# Side-chain changes in a minibinder against a Paenibacillus DUF3906 protein

Our target was a DUF3906 domain-containing protein from Paenibacillus.

Target sequence: MYLYKLEVELPDQLTYFVVIAETDEKAFEYVEPVAAKYYIATPEMKSVAIVEKKRMEKGTGYVIETGKI

Starting minibinder: SRAVEVDRGTHIVRVMMFRLAGPWWAYAGVFENTPDETEVFAKAVAVDSERVAEKVFDRLERLARTRPVSVLARLFQRVLQKYKEGNNQ

Predicted complex (target, then binder):
């Protein structure tokens, strides 16, 4: 079981999804349902990249930077 | 959908094709061969058709089996970008 950080390219922005999945294939399968719960209309996805992948353990996590201050 | 995993010793290389949210996708990934599977490169792009996905899958698999691990990320990125939806070869 892994904690994934996915870079998802939408038509007009780059977004990051965090999902829990057993395999890379499952992580990709979860992108659509996660997006559907978050967005009013599920956006068209252009590309998906795994940018980080870690085994799930206590203290596992990601820093998500949101730009310069 | 199709998937192969190639054990290159220090790294595991994965190549997939699958249908998701309408379009077909091609994927390649390079991971450290450890329990954490730390990502070196992993990207999927939407492609124009199942036939294009099969073509890309076959090319990515050939690279995964024959080329040095050190160049795979660059080669995979180039192939995926070339066949990304809207780009014809």
């Amino acid at each position: 079981m892994y904690l994934y950080k996915l870079e998802v390219e939408l038509p007009d922005q780059l977004t990051y999804f965090v999902v829990i999945a057993e395999t890379d294939e499952k992580a990709f399968e979860y992108v659509e349902p996660v997006a559907a719960k978050y967005y009013i209309a599920t956006p068209e996805m252009k590309s998906v990249a795994i940018v980080e992948k870690k085994r799930m353990e206590k203290g596992t996590g990601y820093v998500i930077e949101t730009g310069k201050i | 959908s199709r998937a192969v995993e190639v054990d290159r010793g220090t790294h595991i290389v994965r190549v997939m094709m699958f249908r998701l949210a309408g379009p077909w996708w091609a994927y390649a990934g390079v991971f450290e061969n450890t329990p954490d599977e730390t990502e070196v490169f992993a990207k999927a792009v939407a492609v124009d058709s199942e036939r294009v996905a099969e073509k890309v899958f076959d090319r990515l698999e050939r690279l995964a089996r024959t080329r040095p691990v050190s160049v795979l990320a660059r080669l995979f990125q180039r192939v995926l970008q070339k066949y990304k939806e809207g780009n014809n070869q």

Every structure and binding outcome here was predicted by a model, and none was measured.

## 1. W25F

We begin with W25F, which was predicted to improve binding and became our baseline. The model could not reliably place the starting design, but now F25, on the binder's third strand, rested against the target's M45 and S47. The smaller ring may have fitted there more easily.

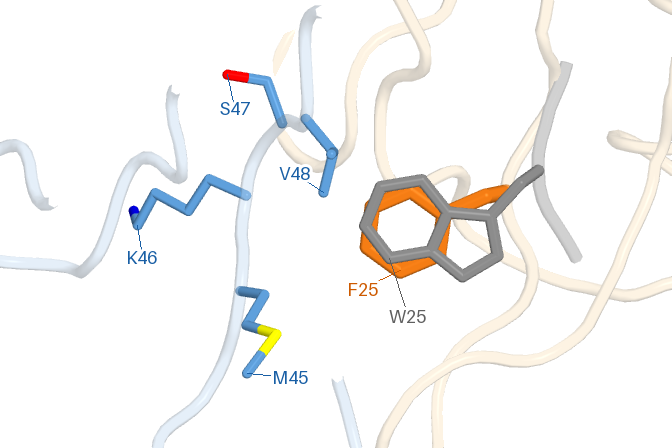
W25F is shown near target M45, K46, S47 and V48, with the old side chain gray, the new one orange and target residues blue. Only one of the repeated predictions is pictured each time, with dashes for its possible hydrogen bonds; only those that persist from model to model count as bonds in the text.

## 2. S1H

Next came S1H, which ranked lower than the baseline. The serine at the binder's N-terminus had only grazed the target's E25, yet with histidine the binder's placement became uncertain. So faint a contact hardly explained the drop.

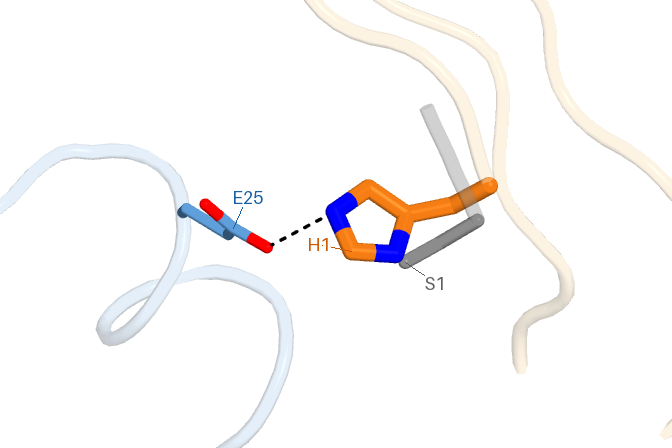
S1H appears beside the target's E25.

## 3. V45E

V45E, on the fourth strand, was predicted to be very harmful. Valine had brushed the target's K46 and S47, and glutamate left no dependable arrangement of the complex. You might expect an acid to suit a nearby lysine, but valine is the better strand former, and that may have mattered more.

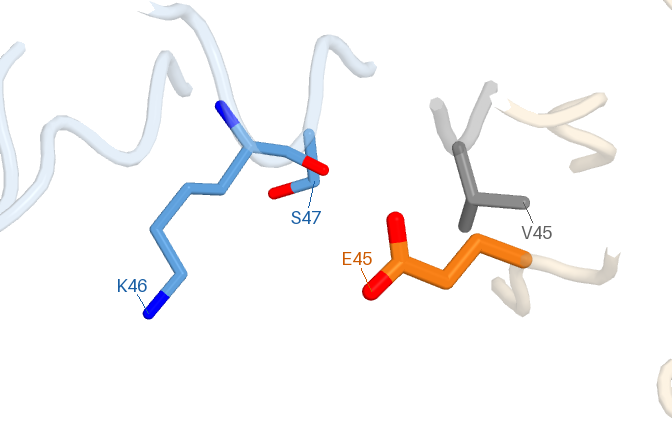
V45E is drawn with target K46 and S47.

## 4. D36I

The calculation strongly disfavored D36I. This loop aspartate had formed a salt bridge with the target's R55, which isoleucine cannot do. The binder no longer docked convincingly, suggesting that the charge pair helped hold the loop in place.

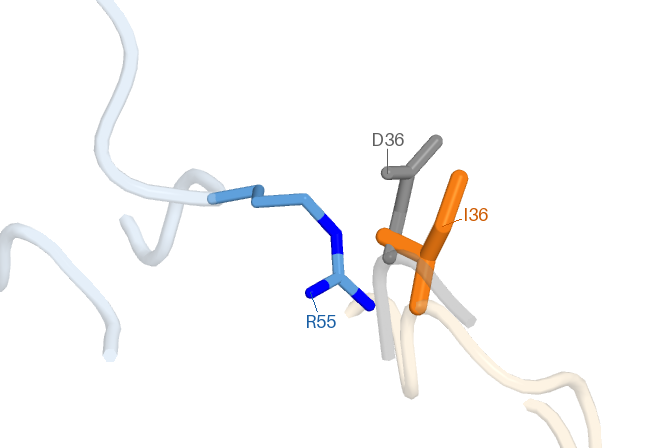
D36I is shown next to the target's R55.

## 5. A21Y+P35W+V45H

A21Y+P35W+V45H was far less likely to bind, by the model. In the binder's loops, A21 had leaned on target E32 and made a backbone hydrogen bond to it, while P35 had made one to target Y2. The strand residue V45 had only skimmed the surface. With three bulkier side chains, no clear binding mode remained. Crowding was plausible, but we could not blame any one change.

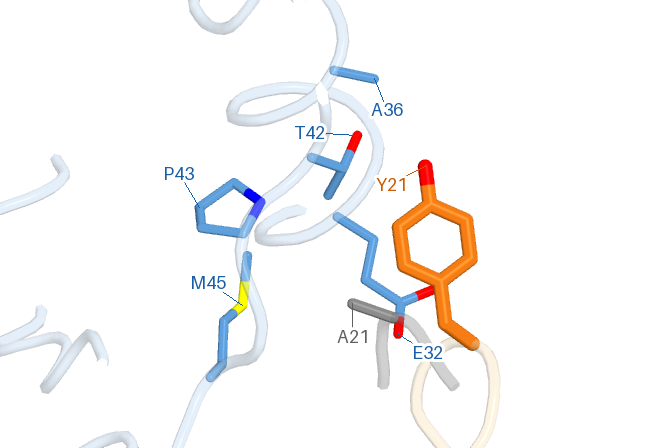
A21Y appears among target E32, A36, T42, P43 and M45.

## 6. L20N

L20N was predicted to impair binding. From the second strand, leucine had nestled against the target's V31, E32 and M45, whereas the asparagine variant could not be placed with confidence. A small polar amide was probably a poor partner for this largely greasy patch.

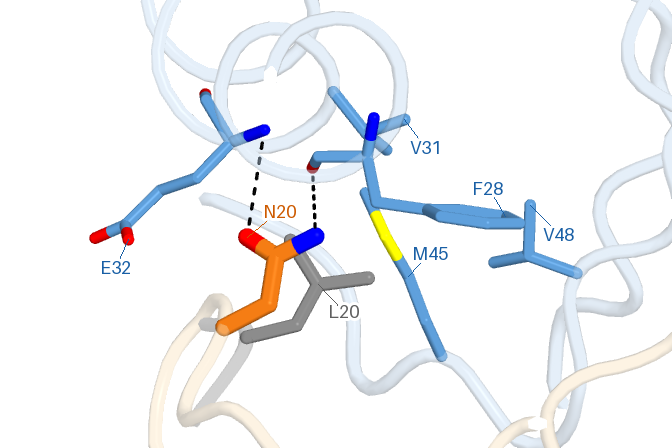
L20N is seen with target F28, V31, E32, M45 and V48.

## 7. F18Q+Y27R+A44T

The combination F18Q+Y27R+A44T ranked much lower. The binder's F18 and Y27, on its second and third strands, had both pressed on the target's F28, and its A44 had paired backbone to backbone with target V48. Afterward, the docking was unreliable. Losing both rings around F28 was a reasonable explanation, although the threonine could have contributed too.

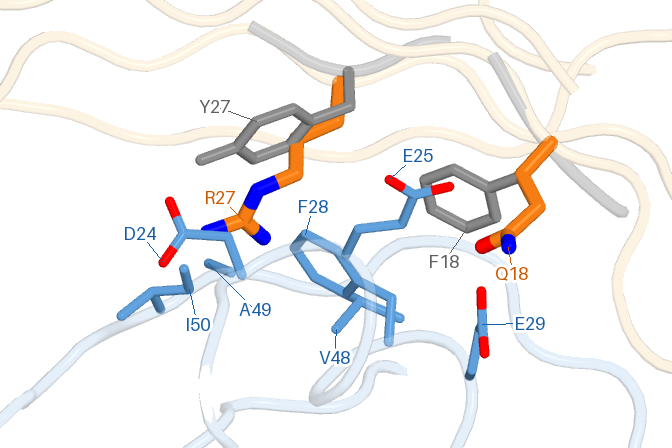
Y27R and F18Q are laid onto the earlier baseline's pose, near target residues including D24, F28 and I50.

## 8. F25D

Back at position 25, F25D was predicted to impair binding severely. Phenylalanine had covered the target's M45 and S47, and with aspartate the model found no convincing fit. A short, charged group presumably could not replace a nonpolar ring against methionine.

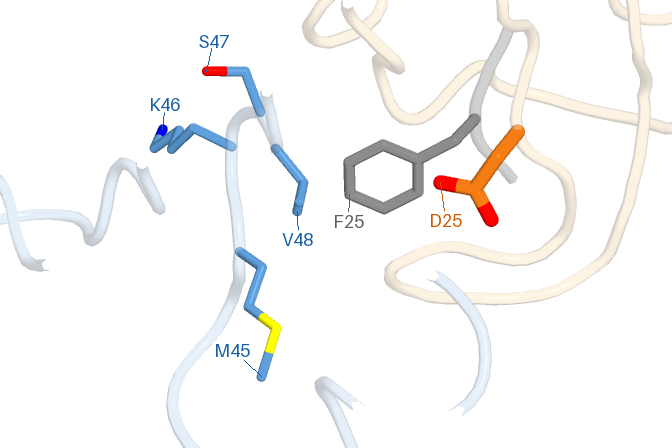
F25D is pictured alongside target M45 through V48.

## 9. E39V

E39V was strongly favored by the calculation and joined W25F in the baseline. Both side chains at this loop position lay against the target's E52, and the binder's F31 gained a contact with target K53. Why might that help? Valine kept the packing while removing a negative charge beside another acid, which may have let the loop settle.

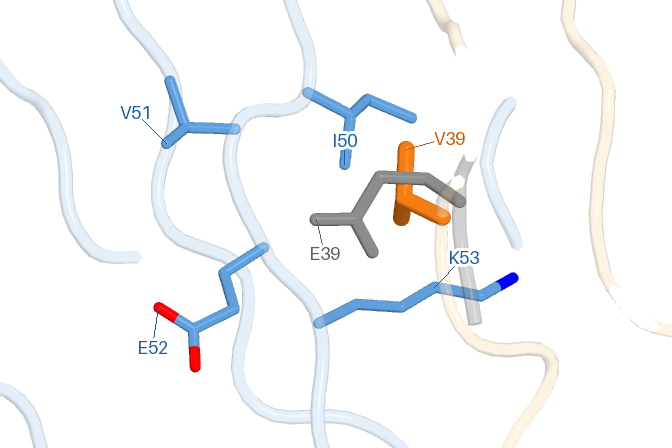
E39V is shown with target I50, V51, E52 and K53.

## 10. F25W+Y27K+V39L

Against that new baseline, F25W+Y27K+V39L ranked far lower. The tryptophan spread across target M45 through V48, and the leucine across target I50 through E52. The lysine still touched target F28 but lacked the tyrosine's hydrogen bond to target D24.

Elsewhere, new contacts formed with the target's K53 and F28, but the binder's R14 lost its salt bridge to target D24, and its M16 left F28. Broader contact evidently did not guarantee a better prediction. The lost bonds to D24 may have mattered, though the three changes were not separated.

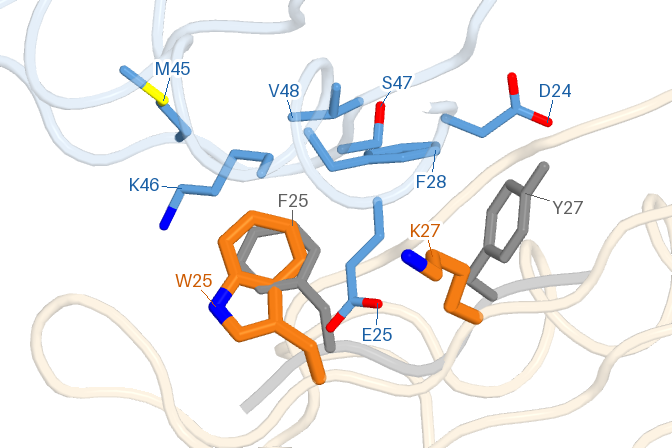
F25W and Y27K appear with target residues including D24, F28, M45 and S47.

## 11. E85Y

E85Y was predicted to be harmless but no improvement, so the baseline stayed. The glutamate, in a loop near the binder's C-terminus, had sat close to the target's E44, another acid. Tyrosine removed that pairing and found no steady partner, so any repulsion was probably minor.

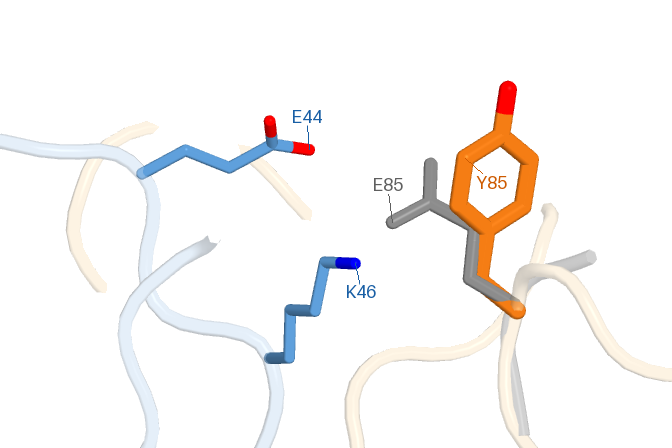
E85Y is drawn near target E44 and K46.

## 12. L20F

With L20F, binding became much less likely, by the model. Phenylalanine reached the same target residues as leucine: V31, E32 and M45. Nearby, however, the binder's A21 lost its backbone hydrogen bond to target E32, and its F25 came away from target M45 and S47. The ring may have pushed its neighbors off. Recalling the asparagine, we can infer that this position needed the right size as well as nonpolar character.

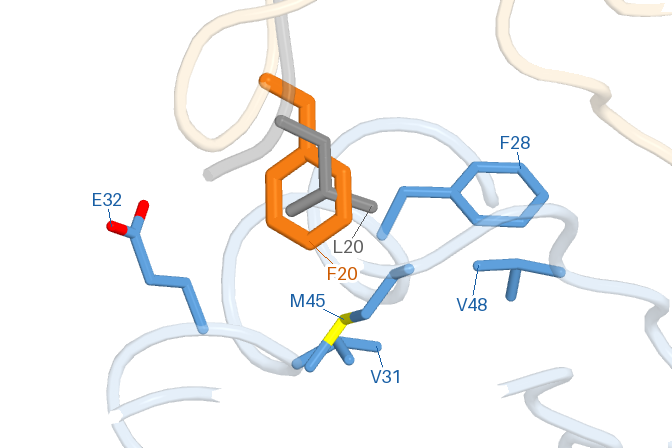
L20F is shown amid target F28, V31, E32, M45 and V48.

## 13. F25W+R51K+A73K

F25W+R51K+A73K was heavily disfavored. Positions 51 and 73, in the binder's helices, had no lasting target contact before or after. Tryptophan again stretched over target M45 through V48, and the binder's A44 reached target F28. Meanwhile, binder L20 lost target V31 and M45, and binder A46 stopped packing against target K46. Crowding by tryptophan would agree with our first variant, but the lysines could have acted indirectly.

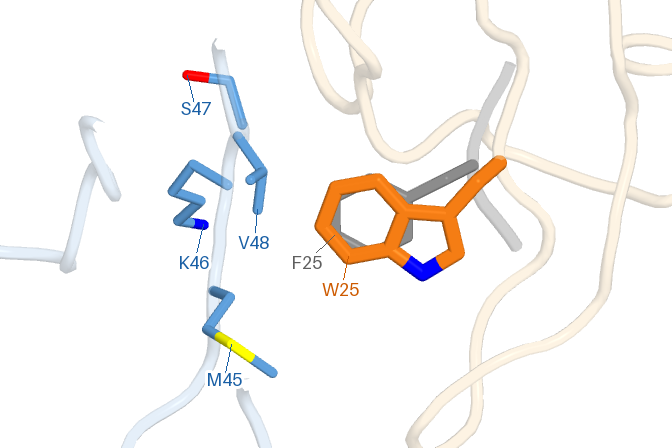
F25W is seen beside target M45, K46, S47 and V48.

## 14. E85D

E85D ranked about level with the baseline and was not kept. The shorter acid remained near the target's E44, as glutamate had. Taken with the tyrosine result, this suggested a tolerant position.

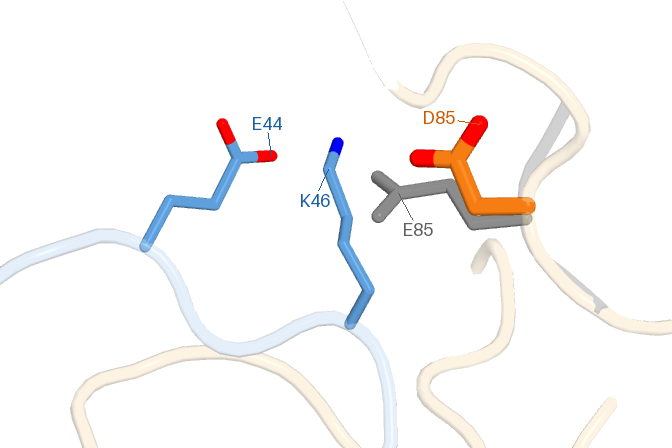
E85D appears with the target's E44 and K46.

## 15. P23N+Y27F+A46E

P23N+Y27F+A46E was predicted to be helpful, and all three changes entered the baseline. On the third strand, position 23 made no steady target contact either way. The binder's F27 gave up the hydrogen bond to target D24, kept target F28 and added target I50, while its F25 lost touch with target S47.

On the fourth strand, E46 preserved the packing and backbone pairing with target K46, despite approaching the acidic target E44. The binder also gained a salt bridge from E85 to target K46 and a hydrogen bond from D36 to the backbone of target R55. Better nonpolar packing or removing a proline from a strand could have helped, but no change was tested alone.

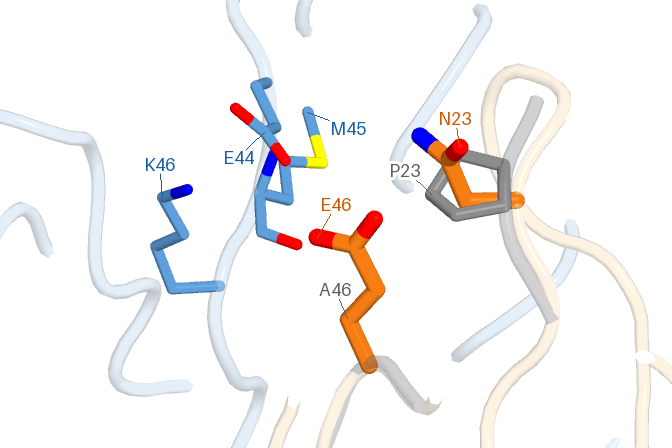
A46E and P23N are drawn with target E44, M45 and K46.

## 16. R14E+L20F+V45M

R14E+L20F+V45M was predicted to be very harmful, leaving the baseline unchanged. On the second strand, R14E turned a salt bridge with target D24 into a meeting of like charges. The phenylalanine kept leucine's partners, and the methionine rested on target S47. The binder's D36 lost its bond to the backbone of target R55, and its K84 lost both a salt bridge to target E9 and contact with target K46. L20F had already ranked far lower alone, and the charge reversal may have added to the cost.

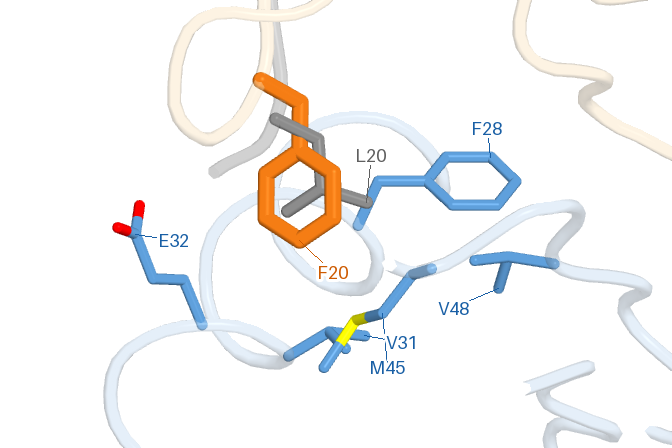
L20F is pictured with target F28, V31, E32, M45 and V48.

## What the predictions favored

The best design carried P23N+W25F+Y27F+E39V+A46E and ranked far higher than the start.

Final sequence: SRAVEVDRGTHIVRVMMFRLAGNWFAFAGVFENTPDETVVFAKAVEVDSERVAEKVFDRLERLARTRPVSVLARLFQRVLQKYKEGNNQ

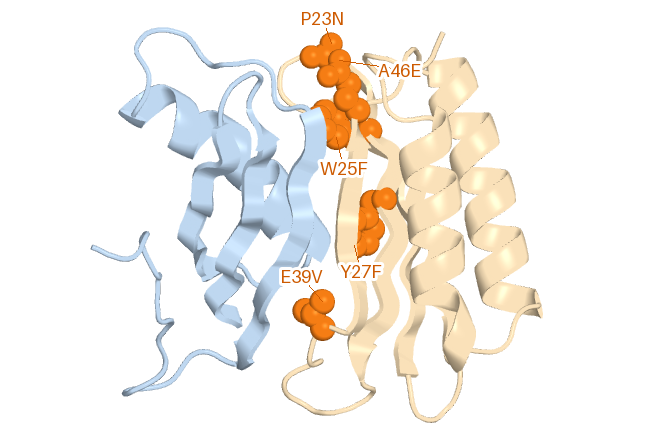
The whole final complex shows the target in pale blue, the binder in pale orange and side chains that differ from the start as orange spheres.

So what did this target want? The favored design paired its fourth strand with the target, joining the backbones of binder A42, A44 and E46 to target I50, V48 and K46. The binder's nonpolar M16, F18 and F27 gathered on target F28, and its R14, E37 and K84 met opposite charges at target D24, K53 and E9.

Single changes gave the clearest advice. The predictions favored leucine at binder position 20 and phenylalanine at 25, both against target M45, along with aspartate at 36 near target R55. They preferred valine to glutamate at 39 and 45, and were indifferent to the changes tried at 85. They argued against replacing the acid at 36 with a nonpolar group and, less certainly, against stripping the rings from 18 and 27 or reversing the charge at 14. At 20 and 25, the side chains to avoid were small polar ones and bulkier aromatic ones alike.